This site on the bacterial enzyme dTDP-4-dehydrorhamnose 3,5-epimerase poses a problem of mixed chemistry. Its strands and loops place aromatic and aliphatic side chains beside charges and exposed backbone. A binder must cover the nonpolar surface while compensating any polar group that it strips of water.

Target sequence: MKITATKIAGAYIVKREPFADERGTFSRMFCRRELEAVGLCGEIAQMNLSTNRYKGTLRGLHTQFGDAAEDKLVMCIQGEIFDVCVDVRKDSPTYLQWVGETLSAENGIGLYVPKGCAHGYLTLTDNTQVLYLVTQYYTPDTEVGYRFDDPAFGIVWPMVPPYIMSEKDKNWG

Starting nanobody (VHH): QVQLVETGGGLVQPGGSLRLSCTASGFDFSIKLMTWYRQAPGKQRELVAVITSSGGSTNYTDSVRGRFTISRDNTKNMVYLQMNSLKPEDTAVYYCNVNNSNSWGQGTQVTVSS

Here is the predicted structure of the unmutated complex.
Amino acid sequence: MKITATKIAGAYIVKREPFADERGTFSRMFCRRELEAVGLCGEIAQMNLSTNRYKGTLRGLHTQFGDAAEDKLVMCIQGEIFDVCVDVRKDSPTYLQWVGETLSAENGIGLYVPKGCAHGYLTLTDNTQVLYLVTQYYTPDTEVGYRFDDPAFGIVWPMVPPYIMSEKDKNWG
Amino acid sequence: QVQLVETGGGLVQPGGSLRLSCTASGFDFSIKLMTWYRQAPGKQRELVAVITSSGGSTNYTDSVRGRFTISRDNTKNMVYLQMNSLKPEDTAVYYCNVNNSNSWGQGTQVTVSS
């Protein structure tokens, strides 16, 4: 895997490196050793699959705080999404800044979202599948959300609203 | 180092057209979202248009929707803004950007005046 730092400390672009032949490709999607070599957590607690029927579906922004704080490795295994990490660590030099990446099955780009950052995404195609590797158990009592359109973040979403969202995600605030 | 060079601005009459260009270097252009921003005198810099890395999705601020078109050429590391039906309120310095970064070019001046 090729692991590249972003402007947000602890947030990394994780690119798959496929090995191709006439039958197709083989690529490593996760490697504990490679993540730990750059100081990232490789101790996965849960692997989750999110599926979305329609493009223009927005999930997030979410984080878990305290002892339940988690790192996430987010990968798109079908379709294309725009994936966002927002730095909500009050002592960070990049506080309230965001990075966004286009994740697709074809481009092999994933995003590592560190503890103390909020995460969300917008689907760019129908029938998307998003795979999460997370370092902590889901702990709903510690989940907080942030509005996708909070002007303090200034997130630039690559589709025209309105988006398909849960009521929970519409009402962070 | 990220480098962004905007060109194509100028003076134009209301209803006229301009095409802005941005040459980008110092990053993997083909995997990055690109944006156009503008800043009028005495105002905050505002988003104008956004395009995904593949060019498959675009978005615009309401005031330019239907008049402006963002596009990109990943073989040339270029992003464009076609501006039609220009209005005096479109007068600003226009900037391209990658992923809301702190790296800015000098911009290109667009002036819409009769």

Numbering runs sequentially along each chain and follows no antibody scheme. The nanobody's binding loops are CDR1, CDR2 and CDR3. Every structure and outcome here is a model's prediction about the interface, and none is a laboratory measurement. Each trial alters the current lead, initially the starting nanobody, and is judged against it. Substituted positions always belong to the binder.

## Trial 1: Positions 33, 54 and 99

L33->Y, S54->D and N99->D come together. In CDR1, L33 rests against target F82 and P158. In CDR2, S54 grazes target E80, and in CDR3, N99 hydrogen-bonds to target E101 and the G100 backbone.

The combination is predicted to impair binding. No reliable pose emerges, so contacts cannot explain why, although new carboxylates near target glutamates could be repelled.

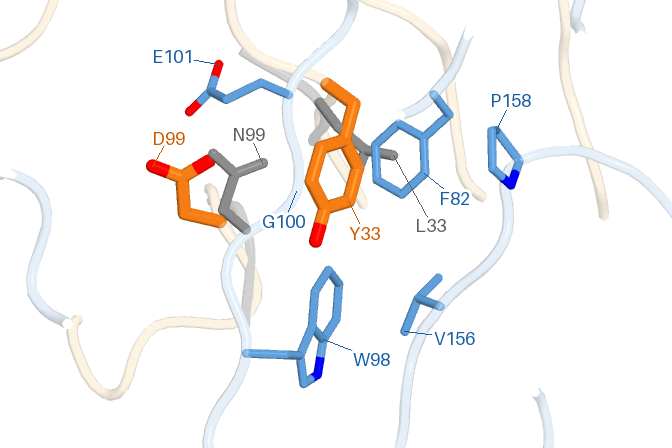
L33->Y and N99->D near target F82, E101 and P158, with old side chains gray, new ones orange and target residues blue. Only one of the repeated predictions is pictured each time, with dashes for its possible hydrogen bonds; some don't hold up in repeat predictions, and the text doesn't count them.

## Trial 2: Positions 35, 52 and 59

The substitutions are T35->W, T52->W and N59->V. T35 brushes target V156, T52 lies against target P158, and N59 hydrogen-bonds to the target backbone at W157, M159 and V160.

Predicted affinity falls, and the binder's placement is uncertain. Crowding by the tryptophans and loss of the asparagine amide are both plausible causes.

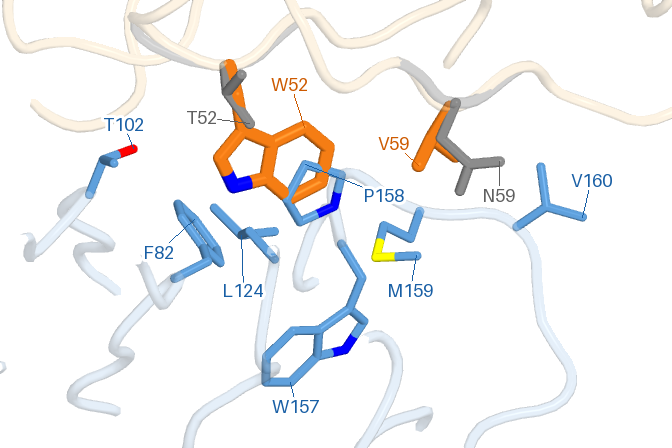
N59->V and T52->W, laid onto the earlier design's pose, near target W157, P158 and M159.

## Trial 3: Positions 32, 99 and 101

Next come K32->H, N99->Q and S101->Y. K32 forms a salt bridge with target E101, N99 bonds to target G100 and E101, and S101 just reaches target K7.

The modelled interaction gets much stronger, and this becomes the current lead. Q99 lies against target W98 and hydrogen-bonds to its backbone, while its own backbone bonds to target K7. H32 and Y101 make only light contact, and binder N100 gains a backbone-to-backbone bond with target K7. Glutamine's extra reach may seat CDR3 better, but no substitution can be credited alone.

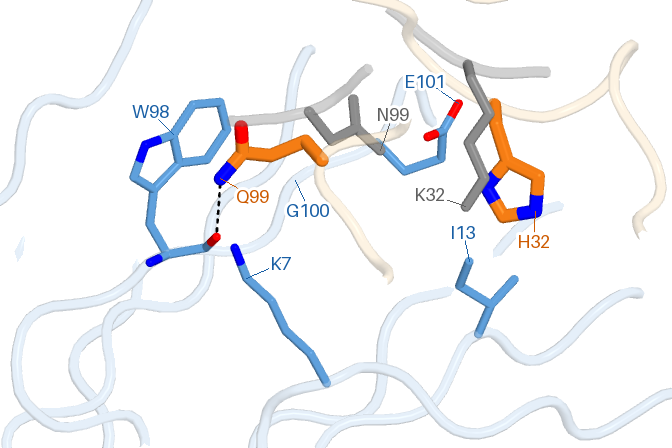
N99->Q and K32->H near target K7, W98 and E101.

## Trial 4: Position 101

Y101->R replaces a ring that skims the target from T4 to K7.

Predicted affinity falls sharply, leaving no dependable pose to inspect. The positive charge may be unwelcome beside target K7, or the ring may matter more than its light contacts suggest.

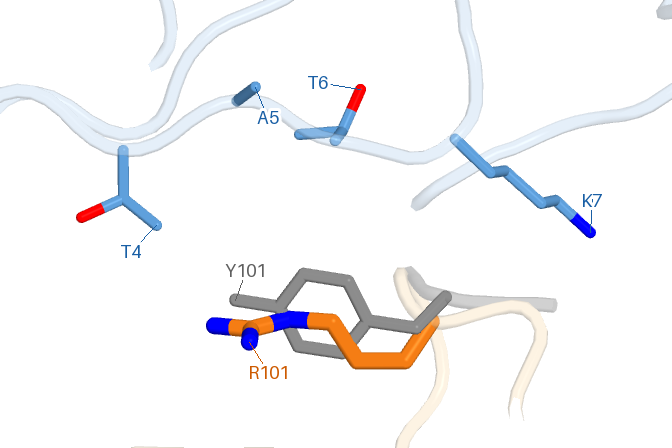
Y101->R beside target T4, A5, T6 and K7.

## Trial 5: Position 53

S53->T adds a methyl group to a CDR2 residue that grazes target T102.

This is predicted to impair binding. Threonine makes the same faint contact, but binder S57 loses its hydrogen bond to the target P158 backbone. The branched side chain perhaps shifts the loop.

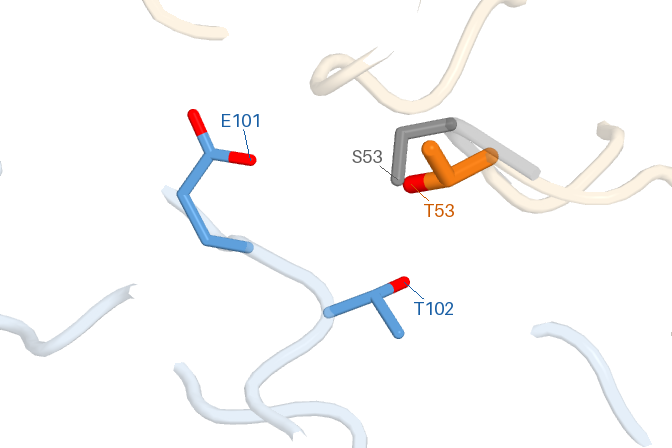
S53->T near target E101 and T102.

## Trial 6: Position 100

N100->S shortens a CDR3 residue that touches target T6 and V99 and bonds to the target backbone at K7 and G100.

Predicted affinity rises, and the substitution is kept. Serine retains the T6 and K7 contacts and hydrogen-bonds to target E101. A small hydroxyl donating to a carboxylate probably suits this spot better than the amide.

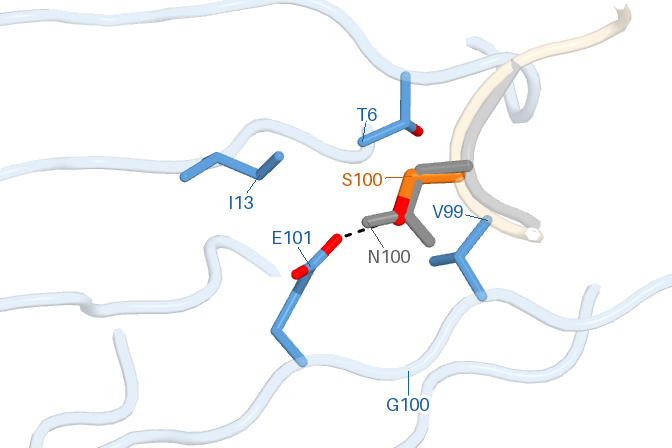
N100->S near target T6, G100 and E101.

## Trial 7: Position 58

T58->F enlarges a CDR2 residue in slight contact with target P158 and M159.

Predicted binding is essentially unchanged, so the current lead keeps threonine. F58 makes a backbone-to-backbone bond with target P158, while binder S57 loses its bond to that residue. Gain and loss may cancel.

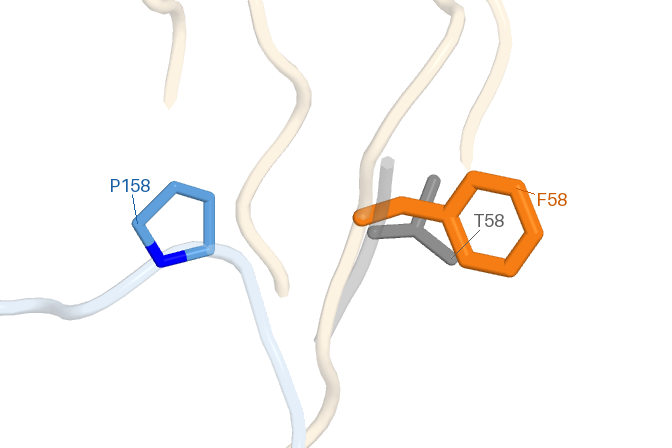
T58->F beside target P158.

## Trial 8: Position 100

S100->G removes the side chain from a residue that touches target T6 and bonds to target E101.

The modelled interaction gets much weaker. Glycine keeps only the backbone bond with target K7, and binder Q99 loses its bond to target W98. The missing hydroxyl and added flexibility likely loosen CDR3.

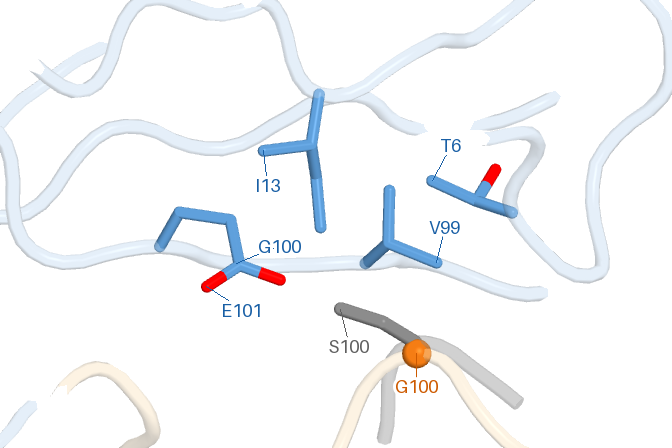
S100->G near target T6 and E101.

## Trial 9: Positions 31, 57 and 59

This trial combines I31->P, S57->D and N59->R. I31 leans on target I109, S57 bonds to the target backbone at P158, and N59 does so at W157 and M159.

Predicted affinity falls steeply. P31 gains hydrogen bonds with target T102 and D57 a salt bridge with target K55, but the P158 and M159 bonds disappear, as does binder Q99's bond to target W98. The new polar contacts apparently cannot repay these losses, though the blame cannot be divided.

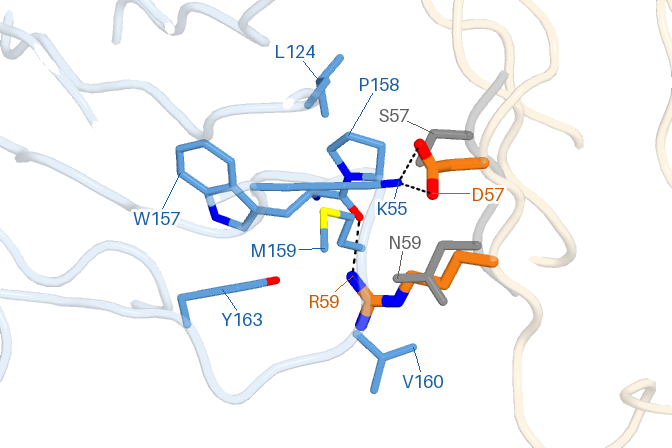
N59->R and S57->D near target K55, W157 and P158.

## Trial 10: Position 59

N59->Y swaps the amide that bonds to the target W157 and M159 backbone for a phenol.

The modelled interaction weakens. Tyrosine still touches target P158 and V160 but makes neither bond, suggesting that packing alone is insufficient here.

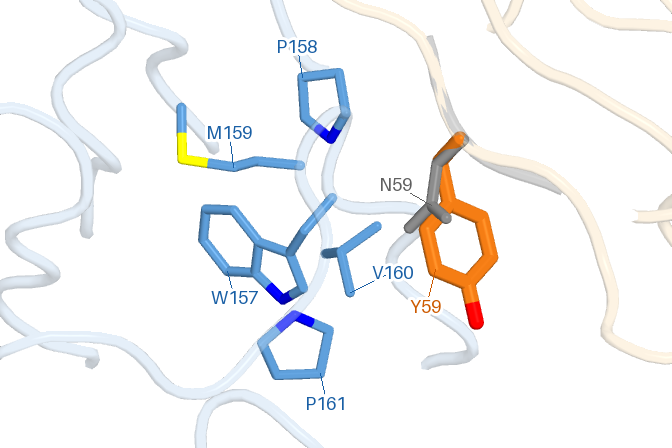
N59->Y along target W157 to P161.

## Trial 11: Positions 31, 33 and 35

I31->L, L33->N and T35->G all fall in CDR1. I31 contacts target I109, L33 meets target F82 and P158, and T35 brushes target V156.

Together they are predicted to impair binding severely. Without a trustworthy pose the cause stays open, although a polar residue at 33 seems poorly matched to its nonpolar neighbours.

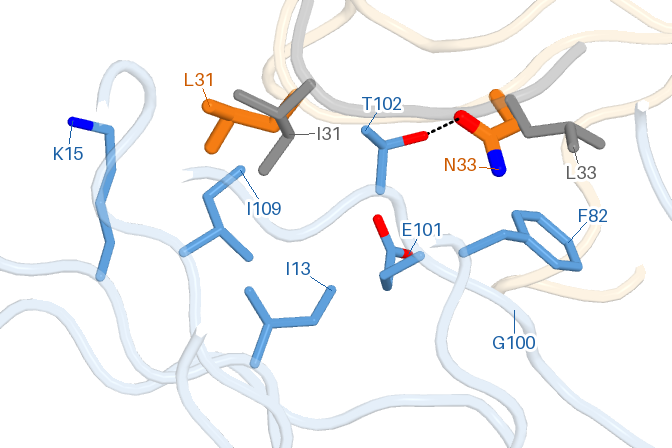
I31->L and L33->N near target F82, E101 and I109.

## Trial 12: Position 50

V50->F enlarges a CDR2 side chain nestled against target V156 and P158.

A large fall in predicted affinity follows. The ring also reaches target W157, but binder S57 and N59 lose their bonds to target P158 and M159, respectively. Its bulk probably pushes CDR2 out of register with the target loop.

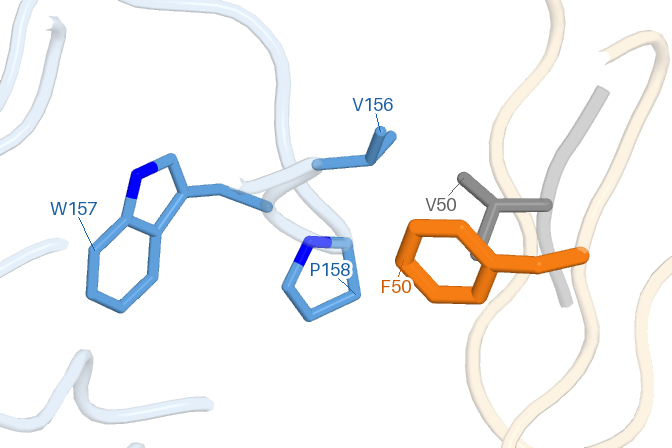
V50->F beside target V156, W157 and P158.

## Trial 13: Position 57

S57->Y replaces the serine that bonds to the target P158 backbone.

This is predicted to improve binding and joins the current lead. Tyrosine hydrogen-bonds to the target L124 backbone and lies against target L124, P158 and M159. Binder H32 and L33 gain contacts with target E101, although L33 leaves P158. The phenol seems to cover nonpolar surface while still satisfying a backbone group.

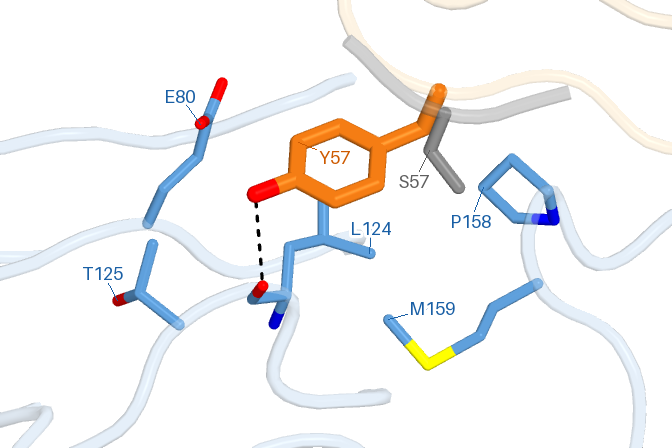
S57->Y near target L124, P158 and M159.

## Trial 14: Position 58

T58->F is now made beside binder Y57, with the threonine only grazing target P158.

The modelled interaction gets stronger, and F58 is carried forward. Its backbone again bonds with that of target P158, while binder L33 gains contact with target W98 and binder N59 with target V156. Unlike in trial 7, there is no S57 bond to lose, which may explain the difference. A substitution's value can depend on its neighbours.

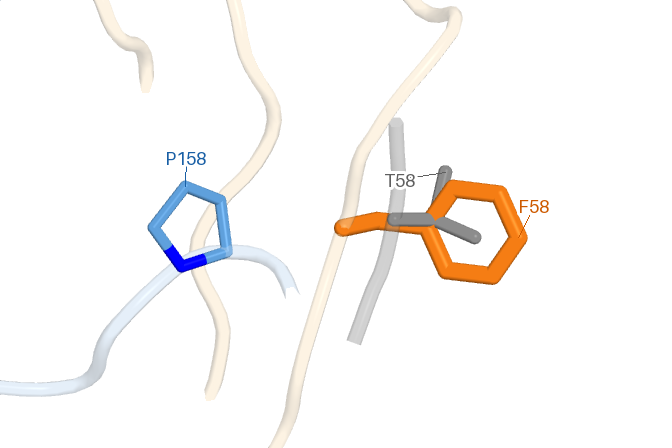
T58->F next to target P158.

## Trial 15: Position 57

Y57->P removes the phenol that bonds to target L124 and covers target P158 and M159.

Predicted affinity drops sharply. Proline still touches L124 and M159 but makes no hydrogen bond, and binder H32 and L33 lose contacts with target E101. Its short, rigid ring may reshape CDR2 and disturb CDR1 in turn.

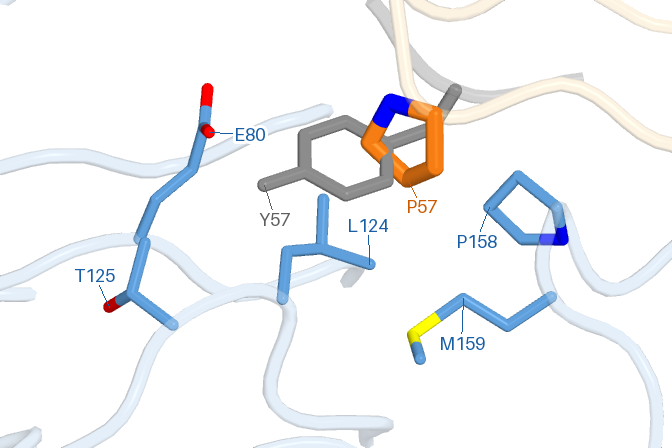
Y57->P near target L124, P158 and M159.

## Trial 16: Position 100

S100->L puts a hydrocarbon where serine touches target T6 and bonds to target E101.

The change is predicted to impair binding. Leucine keeps the backbone bond with target K7 and reaches target I13, but loses T6 and E101. Binder D28 also loses its salt bridge with target K15. Nonpolar contact appears a poor exchange for the hydroxyl.

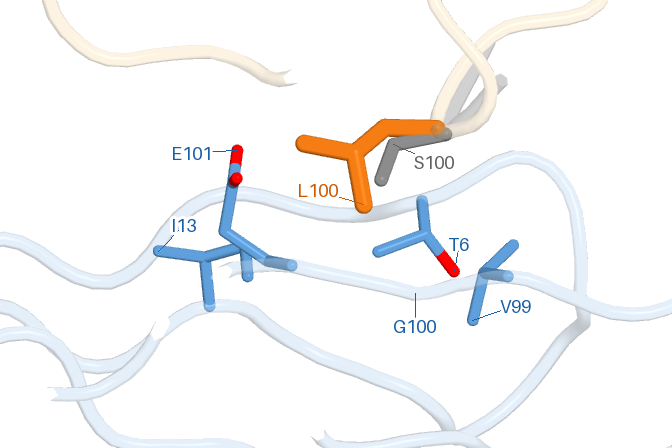
S100->L near target T6, I13 and E101.

## Trial 17: Position 33

L33->G strips the side chain from a residue that rests on target F82 and W98 and bonds through its backbone to target E101.

The modelled interaction becomes far weaker. Glycine merely brushes E101, presumably leaving the aromatic patch uncovered.

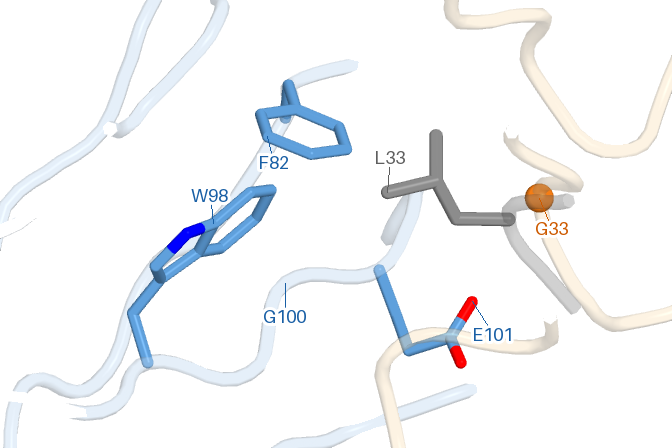
L33->G near target F82, W98 and E101.

## Trial 18: Position 59

N59->D puts a charge on a residue that touches target V156 and P158 and bonds to the target W157 backbone.

Predicted affinity falls a long way. Aspartate makes only faint contacts, and binder F58 loses its bond with target P158. Although similar in shape to asparagine, aspartate has no side-chain donor, a likely handicap when facing backbone carbonyls.

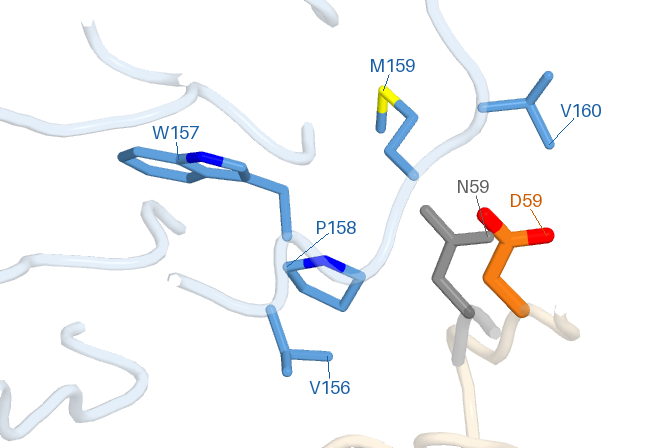
N59->D along target V156 to V160.

## What the predictions favor

The best design comes from trial 14. It carries K32->H, S57->Y, T58->F, N99->Q, N100->S and S101->Y, and is predicted to bind far more strongly than the start, through a confidently modelled interface.

Final sequence: QVQLVETGGGLVQPGGSLRLSCTASGFDFSIHLMTWYRQAPGKQRELVAVITSSGGYFNYTDSVRGRFTISRDNTKNMVYLQMNSLKPEDTAVYYCNVQSYNSWGQGTQVTVSS

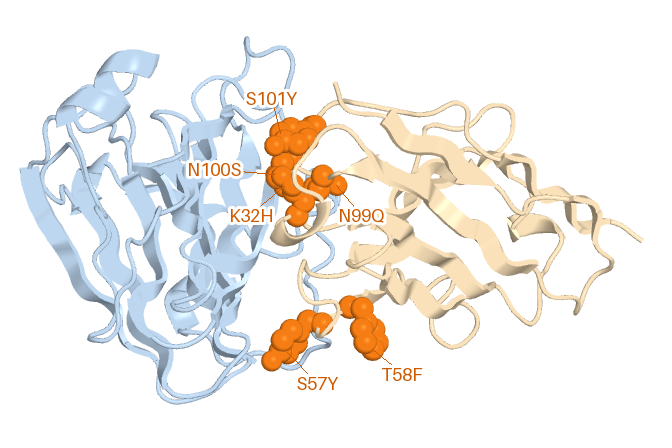
The whole final complex, with the target pale blue, the binder pale orange and side chains that differ from the start as orange spheres.

Along the target loop from V156 to V160, the predictions favor close packing combined with hydrogen bonds to backbone. On the binder, that means a compact valine at 50, tyrosine at 57 and asparagine's neutral amide at 59, with L47 and T52 adding contact. Phenylalanine at 58 helps once Y57 is present.

Over target F82 and W98, they favor a nonpolar leucine at binder position 33. In CDR3 they favor serine at 100, which bonds to target E101, flanked by Q99 against target W98 and Y101 against target T4 and T6. Binder H32, Q99 and Y101 earn their place as a group, so their individual shares remain uncertain.

The predictions disfavor glycine at binder positions 33 and 100, leucine at 100, aromatic bulk at 50, threonine at 53, proline at 57, arginine at 101 and loss of the amide at 59. Extra contacts tend not to help when they cost hydrogen bonds to the target's backbone without replacing them.